The target is the CTP/GMP synthase operon protein from Halobacteria.

Target sequence: MQVIVAGADESEIADPIDAEGHDVTAIDVADGTSLADAGIENTDVYLLTEMAQATSIAVAKDHNPDVRVVVYAEGSLPEFATRQADLVIDPALLDPEAVAEELA

Starting binder sequence: SNESPEEKAKRILKAKKIELAAKLSDLLGPKDIKALFSKPYKEMSLEELKENFKIQAKKSEEEGSPELAERFKELIKIIEELIAN

Co-folded model of the target and the binder:
């Protein structure tokens, strides 16, 4: 699968996703330009690691309406984004390895 | 399917715990989730999680938080369904 990991990735979830054999592209700041450059149009999973960048979910879906959206971050999604994410997991509940295996 | 019964059971259990984790995040919101458990979530069985949430539901009722108690009771029902299936 093709996966974009957006944000600081403090839990380093990009590593176990790569170890599962997926094509991982990591970006720090997700906007229309960086998402397009990362190949969002051909991406299977958009994985957001920072709640502060939640507006990027709408941008990702504008480029790729079929993309699966996973949020792996502490805190809460803002109200406008809660229905746009397919899976929201607090890192205190599941290790990055467990989430990476579920993407497969 | 070519999957062995043991492989299927492990896959189903893993999916159940991920489903429960997502329900926790959804039902409880931005709370101190670590403070809800006697040990790390990944180390708890479904039966241990059920007993844990019974304690939390009772505590919430005693502290005058009936909405929170109902959310824990919802989680108990979800766990019971996961155990049964």
């Amino acid at each position: 699968m093709q996966v974009i990991v957006a944000g600081a990735d403090e839990s380093e979830i990009a590593d176990p996703i790569d170890a599962e054999g997926h094509d991982v592209t990591a970006i720090d700041v997700a906007d229309g330009t960086s998402l397009a450059d990362a190949g969002i149009e051909n991406t299977d999973v958009y994985l957001l690691t920072e709640m502060a960048q939640a507006t990027s979910i709408a941008v990702a879906k504008d480029h790729n309406p079929d993309v699966r959206v996973v949020v792996y971050a502490e805190g809460s999604l803002p109200e406008f984004a809660t229905r746009q994410a397919d899976l929201v997991i607090d890192p205190a509940l599941l290790d990055p390895e467990a989430v990476a295996e579920e993407l497969a | 399917s070519n999957e062995s019964p043991e492989e299927k059971a492990k896959r189903i259990l893993k999916a159940k715990k991920i489903e429960l984790a997502a329900k926790l995040s959804d039902l409880l919101g931005p709370k101190d989730i670590k403070a809800l458990f006697s040990k790390p979530y990944k180390e708890m069985s479904l039966e241990e999680l059920k007993e844990n949430f019974k304690i939390q539901a009772k505590k919430s009722e005693e502290e005058g938080s009936p909405e929170l108690a109902e959310r824990f009771k919802e989680l108990i029902k979800i766990i019971e369904e996961l155990i049964a299936n």

All structures and effects described here are computational predictions, and none has been confirmed by experiment.

## Candidate 1: P30H

The binder mutation P30H is predicted to be neutral. Pro30, in helix 2, only grazes target Ser76, whereas histidine rests against it more fully. The closer contact brings no clear benefit, so the starting design remains the current lead.

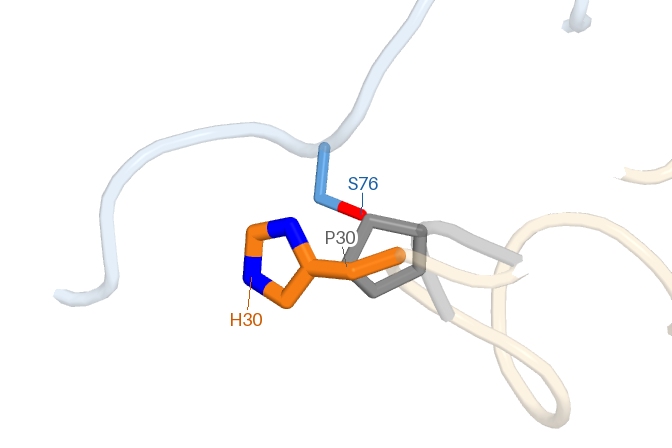
P30H beside target Ser76, with the old side chain in gray, the new one in orange and the target in blue. The close-ups each come from a single predicted structure, whose polar contacts are dashed; the text goes by what most predictions agree on, which may be fewer bonds.

## Candidate 2: I18G

With I18G, predicted binding is reduced. Ile18, in binder helix 1, packs against target Leu94 and Glu102, and with glycine there the model cannot place the binder reliably. Glycine has no side chain to cover these residues and also tends to loosen a helix, so either effect may contribute.

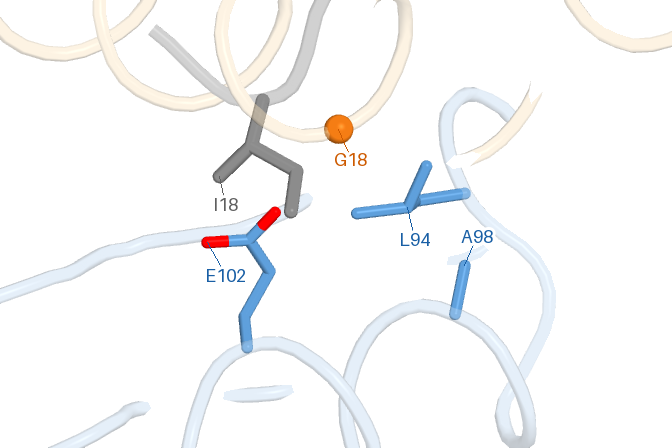
I18G, shown with target Leu94, Ala98 and Glu102.

## Candidate 3: A21Y

A21Y is predicted to destabilize the complex. The methyl group of Ala21, in binder helix 1, sits against target Leu93 and Leu94. The tyrosine variant has no well-defined binding mode, plausibly because a space suited to a methyl group cannot take an aromatic ring.

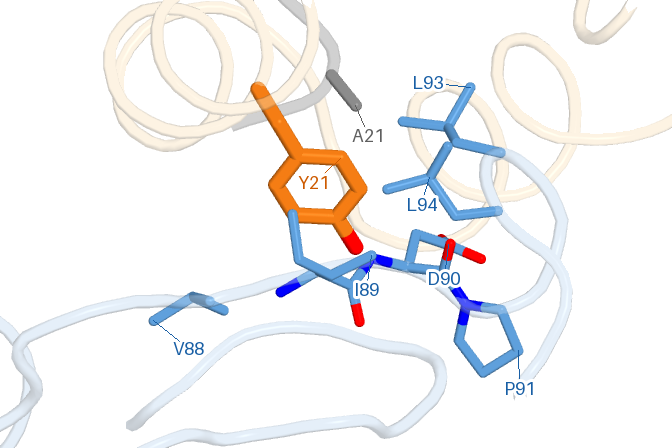
A21Y laid onto the earlier design's pose, near target residues including Ile89, Leu93 and Leu94.

## Candidate 4: K34M

The K34M candidate is less likely to bind, by the model. Lys34, in binder helix 2, makes only glancing contact with target Ala92, yet methionine leaves the docking uncertain. Losing the positive charge may matter, but so marginal a contact does not explain the result.

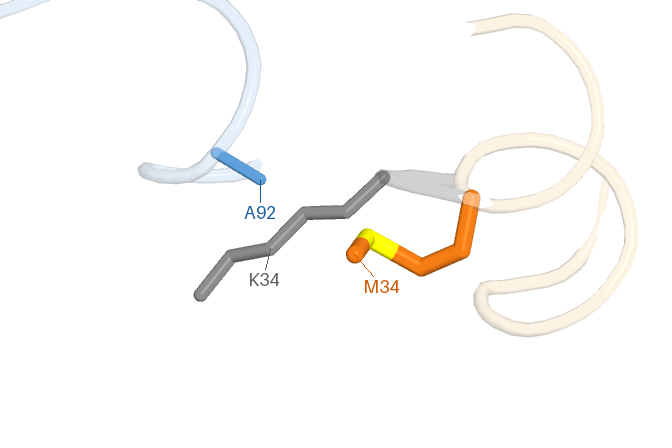
K34M next to target Ala92.

## Candidate 5: I18W

Predicted affinity decreases with I18W. Where the binder's isoleucine lies against target Leu94 and Glu102, tryptophan yields no dependable arrangement. Since glycine also fares worse, the site seems to need a side chain of intermediate size, and extra hydrophobic surface is not enough.

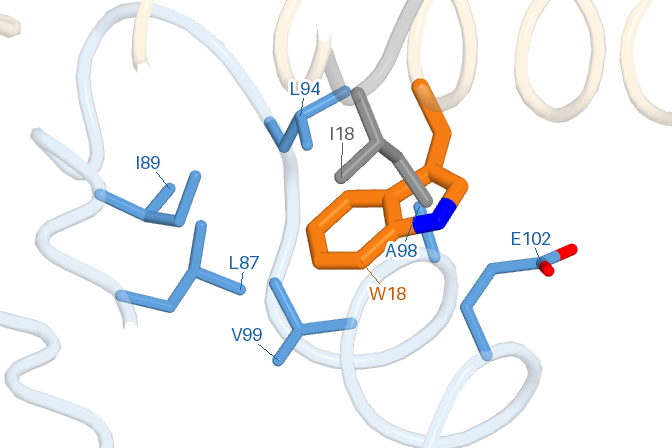
I18W among target Leu87, Ile89, Leu94, Ala98, Val99 and Glu102.

## Candidate 6: F53A

F53A is predicted to be deleterious. Phe53, in binder helix 3, has no persistent contact with the target, but the complex becomes uncertain when alanine replaces it. The effect is presumably indirect: a large aromatic residue can hold helices together and so position the ones that face the target.

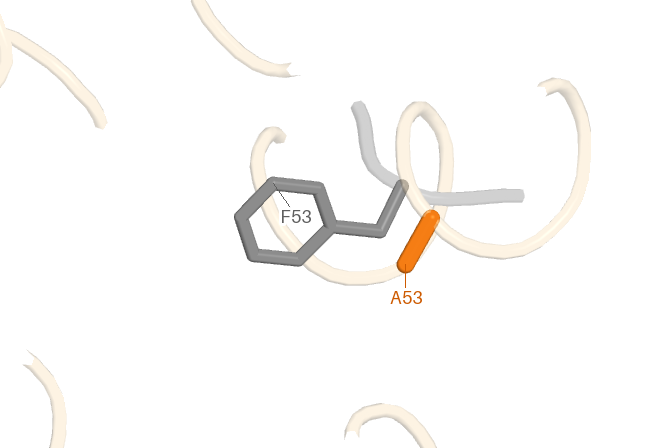
F53A, with no target residue close enough to be drawn.

## Candidate 7: A21W

A21W reduces predicted binding. The fit of binder Ala21 against target Leu93 and Leu94 gives way to a poorly defined complex. Tryptophan thus behaves like tyrosine, supporting the inference that helix 1 lies too close to the target here to accommodate a large side chain.

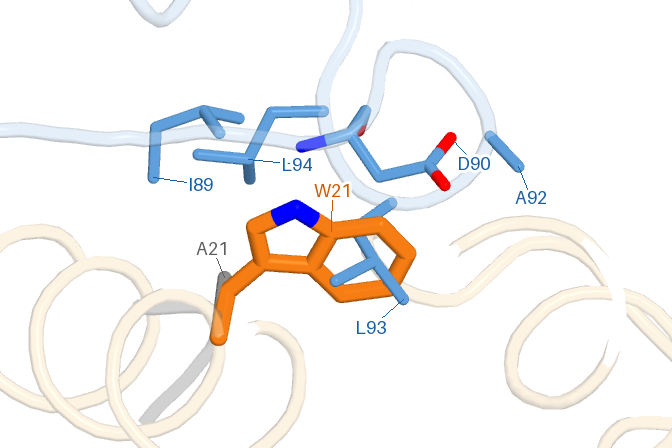
A21W superimposed on the earlier design's pose, with target Ile89, Asp90, Ala92, Leu93 and Leu94.

## Candidate 8: I18N

By the model, I18N makes the design less likely to bind. Asparagine is close to isoleucine in size, but no reliable placement emerges to reproduce the packing on target Leu94 and Glu102. A polar amide is a poor partner for leucine, so binder position 18 appears to need nonpolar character as well as moderate size. The starting design is still the current lead.

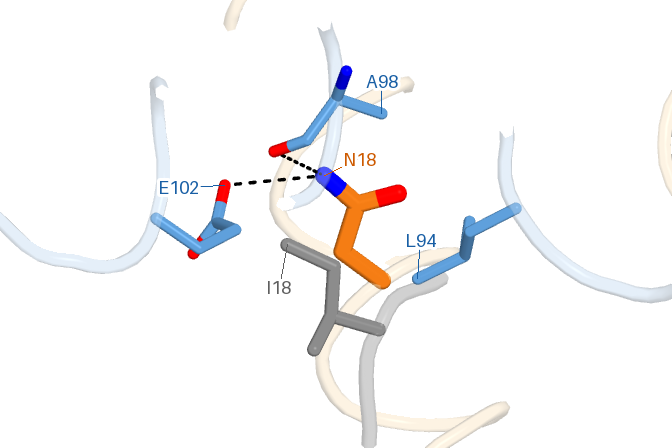
I18N facing target Leu94, Ala98 and Glu102.

## Candidate 9: D26L

With D26L, predicted binding is greatly improved. Asp26, in binder helix 1, has no lasting target contact, whereas leucine packs against Val88 in a target strand. Other contacts appear too: binder Ser25 meets target Val88 and Ile89, and binder Pro30 meets target Glu74.

Burying a carboxylate beside valine is costly because it must give up water without gaining a polar partner. Leucine pays no such cost and probably lets this end of the helix settle onto the strand. This candidate becomes the current lead.

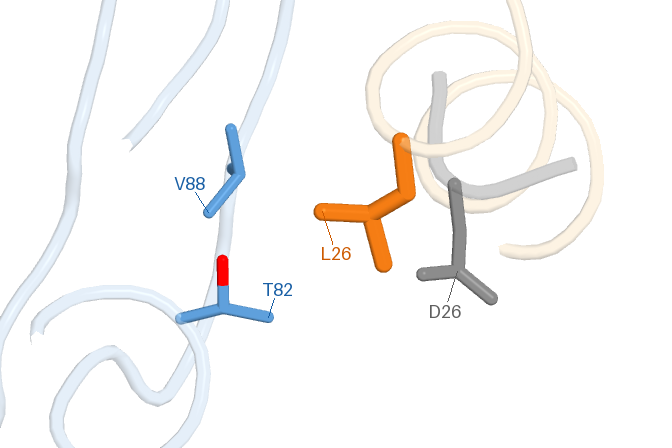
D26L with target Thr82 and Val88.

## Candidate 10: Y41H

Y41H is predicted to be strongly deleterious. Tyr41 reaches from a binder loop to target Leu93 and Leu94, and with histidine the model finds no convincing docking. The smaller, more polar ring is probably a poorer cover for the two leucines.

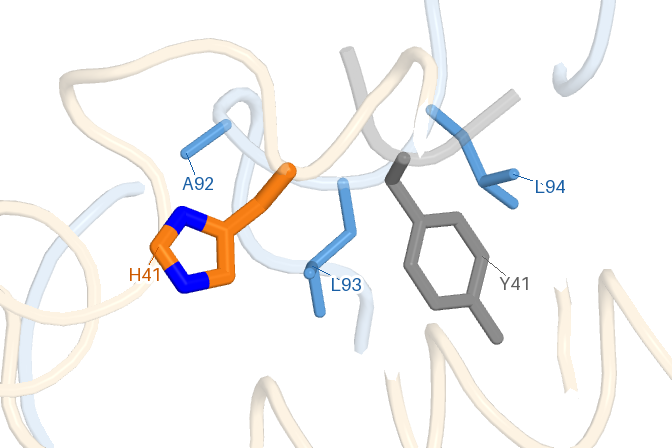
Y41H laid onto the earlier design's pose, beside target Ala92, Leu93 and Leu94.

## Candidate 11: L24K

Predicted affinity decreases sharply with L24K. Leu24, in binder helix 1, is part of the nonpolar group surrounding target Leu93, and lysine leaves the binder's position unresolved. The likely difficulty is placing a charge within this hydrophobic cluster.

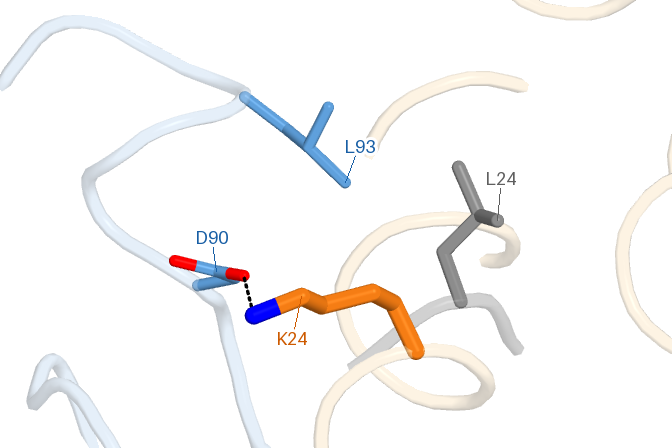
L24K near target Asp90 and Leu93.

## Candidate 12: I33T

The I33T candidate is far less likely to bind, by the model. Ile33, in binder helix 2, rests on target Asp90 and Leu93, while the threonine variant cannot be docked with confidence. Threonine keeps the branched shape but is shorter and carries a hydroxyl, which may leave too little nonpolar surface for the target leucine.

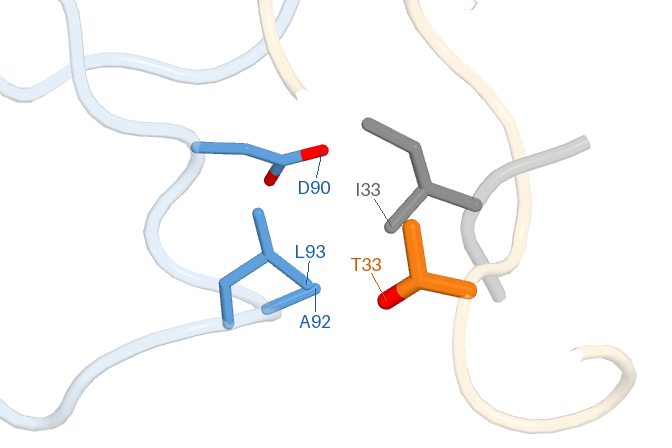
I33T with target Asp90, Ala92 and Leu93.

## Candidate 13: L24I

L24I is predicted to be beneficial. Both leucine and isoleucine pack against target Leu93, so the contacts alone do not account for the gain. Unlike lysine, isoleucine keeps the site hydrophobic, and branching nearer the backbone may give a closer fit. The current lead now carries L24I/D26L.

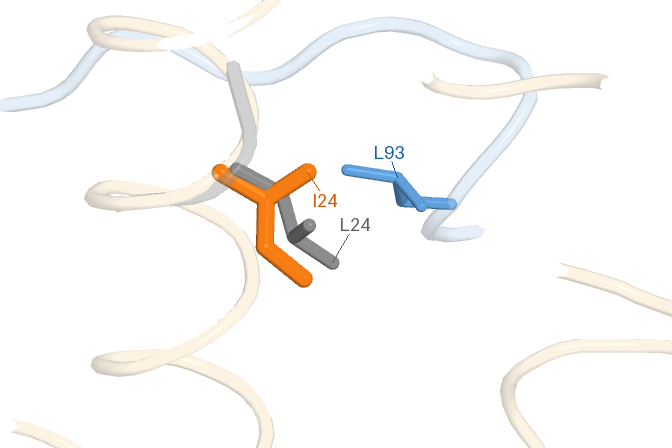
L24I beside target Leu93.

## Candidate 14: A22I

A22I is predicted to destabilize the complex markedly. Ala22, in binder helix 1, lightly brushes target Leu87, Val88 and Ile89. Isoleucine makes firmer contact with Leu87, but binder Lys14 loses its salt bridge to target Glu101, and binder Tyr41 loses its contact with target Leu94. The added bulk may shift the binder, so that one local gain costs more elsewhere.

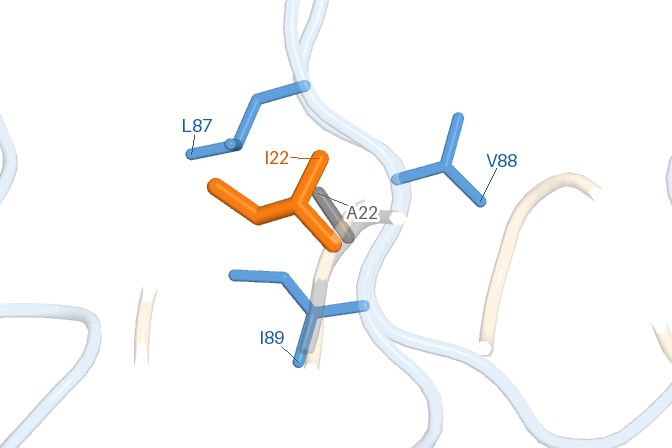
A22I alongside target Leu87, Val88 and Ile89.

## Candidate 15: I33Y

With I33Y, predicted binding is greatly reduced. Tyrosine keeps the packing that binder Ile33 makes with target Asp90 and Leu93, and even adds a hydrogen bond to Asp90. These contacts do not explain the loss, although the larger ring may fit awkwardly. An extra hydrogen bond is no guarantee of higher predicted affinity.

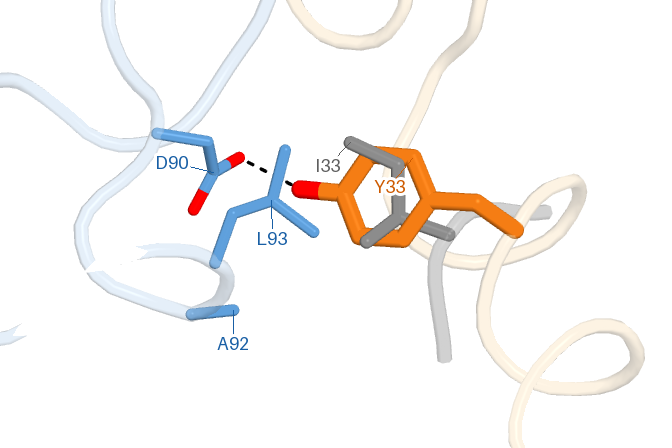
I33Y near target Asp90, Ala92 and Leu93.

## Candidate 16: A21L

A21L causes a large decrease in predicted affinity. Leucine should be chemically compatible with target Leu93 and Leu94, which binder Ala21 touches, yet the model no longer settles on a binding mode. With tyrosine, tryptophan and leucine all disfavored, lack of room is the simplest explanation.

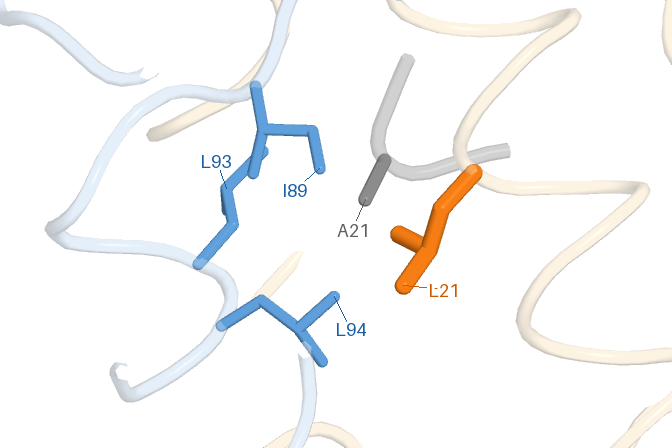
A21L with target Ile89, Leu93 and Leu94.

## Candidate 17: F37L

F37L is predicted to stabilize the complex. This binder loop position contacts target Leu93 both before and after the mutation, so no new partner explains the gain. A smaller, more flexible side chain may fit more easily among the other binder residues around that leucine. The mutation is kept, making the current lead L24I/D26L/F37L.

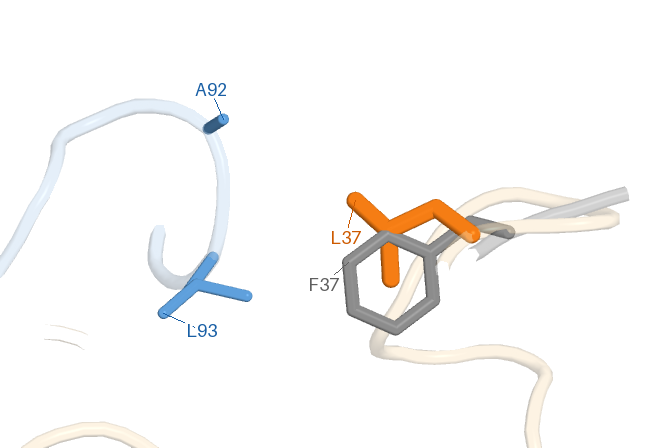
F37L next to target Ala92 and Leu93.

## Candidate 18: P5E

P5E leaves predicted binding essentially unchanged. Position 5 lies at the beginning of binder helix 1, where neither proline nor glutamate makes a sustained contact with the target. A neutral result is consistent with that location, and the mutation is not carried forward.

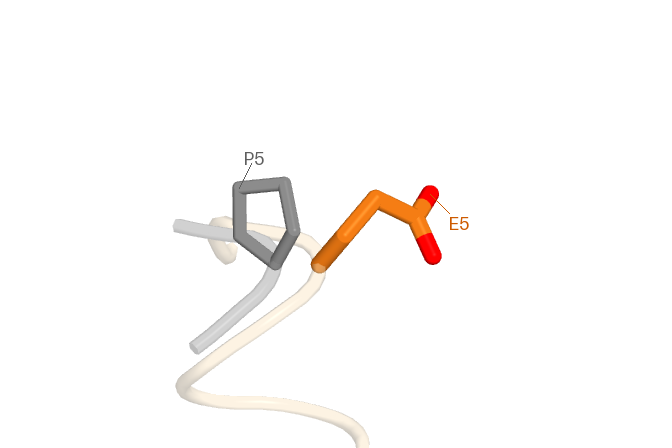
P5E, with no target residue near enough to appear.

## Candidate 19: I33V

I33V is predicted to be highly deleterious. Valine still touches target Leu93 but loses the contact with Asp90. Binder Pro30 also parts from target Glu74 and Gly75, and binder Leu37 from target Leu93. Removing a single carbon thus appears to disturb the seating of helix 2 and the following loop. Together with threonine and tyrosine, valine suggests that this site is closely matched to isoleucine.

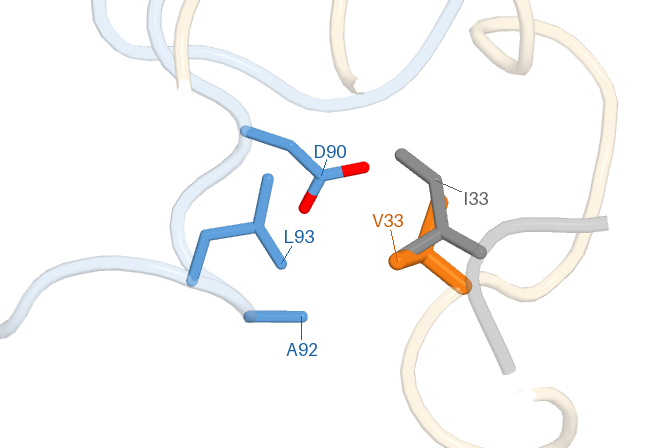
I33V beside target Asp90, Ala92 and Leu93.

## The resulting design

The best design overall is candidate 17, which carries L24I/D26L/F37L. Its predicted binding is greatly improved over the starting design, and its interface is modelled with confidence.

Final binder sequence: SNESPEEKAKRILKAKKIELAAKISLLLGPKDIKALLSKPYKEMSLEELKENFKIQAKKSEEEGSPELAERFKELIKIIEELIAN

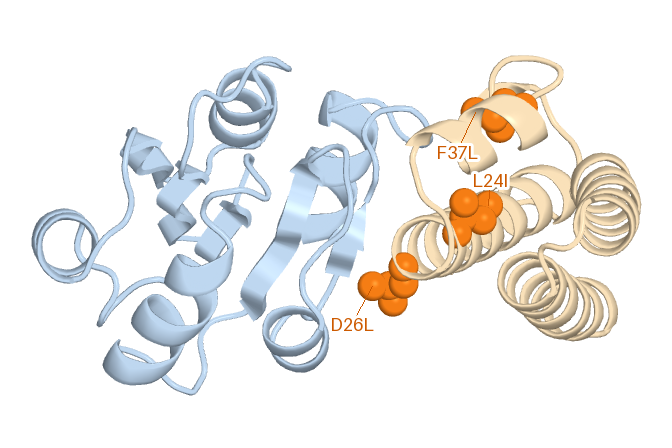
The final complex, with the target in pale blue, the binder in pale orange and the side chains that differ from the start as orange spheres.

## What this target wants from a binder

The predictions favor a closely fitted nonpolar surface around target Leu93 and Leu94, supplied by binder Ile18, Ala21, Ile24, Ile33, Leu37 and Tyr41. Among the residues tried, isoleucine is preferred at 18, 24 and 33, a small alanine at 21, leucine over phenylalanine at 37, and tyrosine over histidine at 41.

Along the neighboring target strand, the model favors a hydrophobic leucine at binder position 26 against target Val88, the largest predicted gain, and a small residue at binder position 22. Binder Ser25 lies against target Val88 and Ile89 and hydrogen bonds to the backbone of Asp90. Binder Lys14 forms a salt bridge with target Glu101, and binder Pro30 rests on target Glu74 and Gly75. Positions 14 and 25 are never varied, so their importance is inferred from contacts alone.

The predictions disfavor added bulk at binder positions 21 and 22, charged or more polar replacements in the hydrophobic cluster, and either shrinking or enlarging Ile18 and Ile33. They also favor keeping binder Lys34 and Phe53, even though these make little or no direct contact with the target.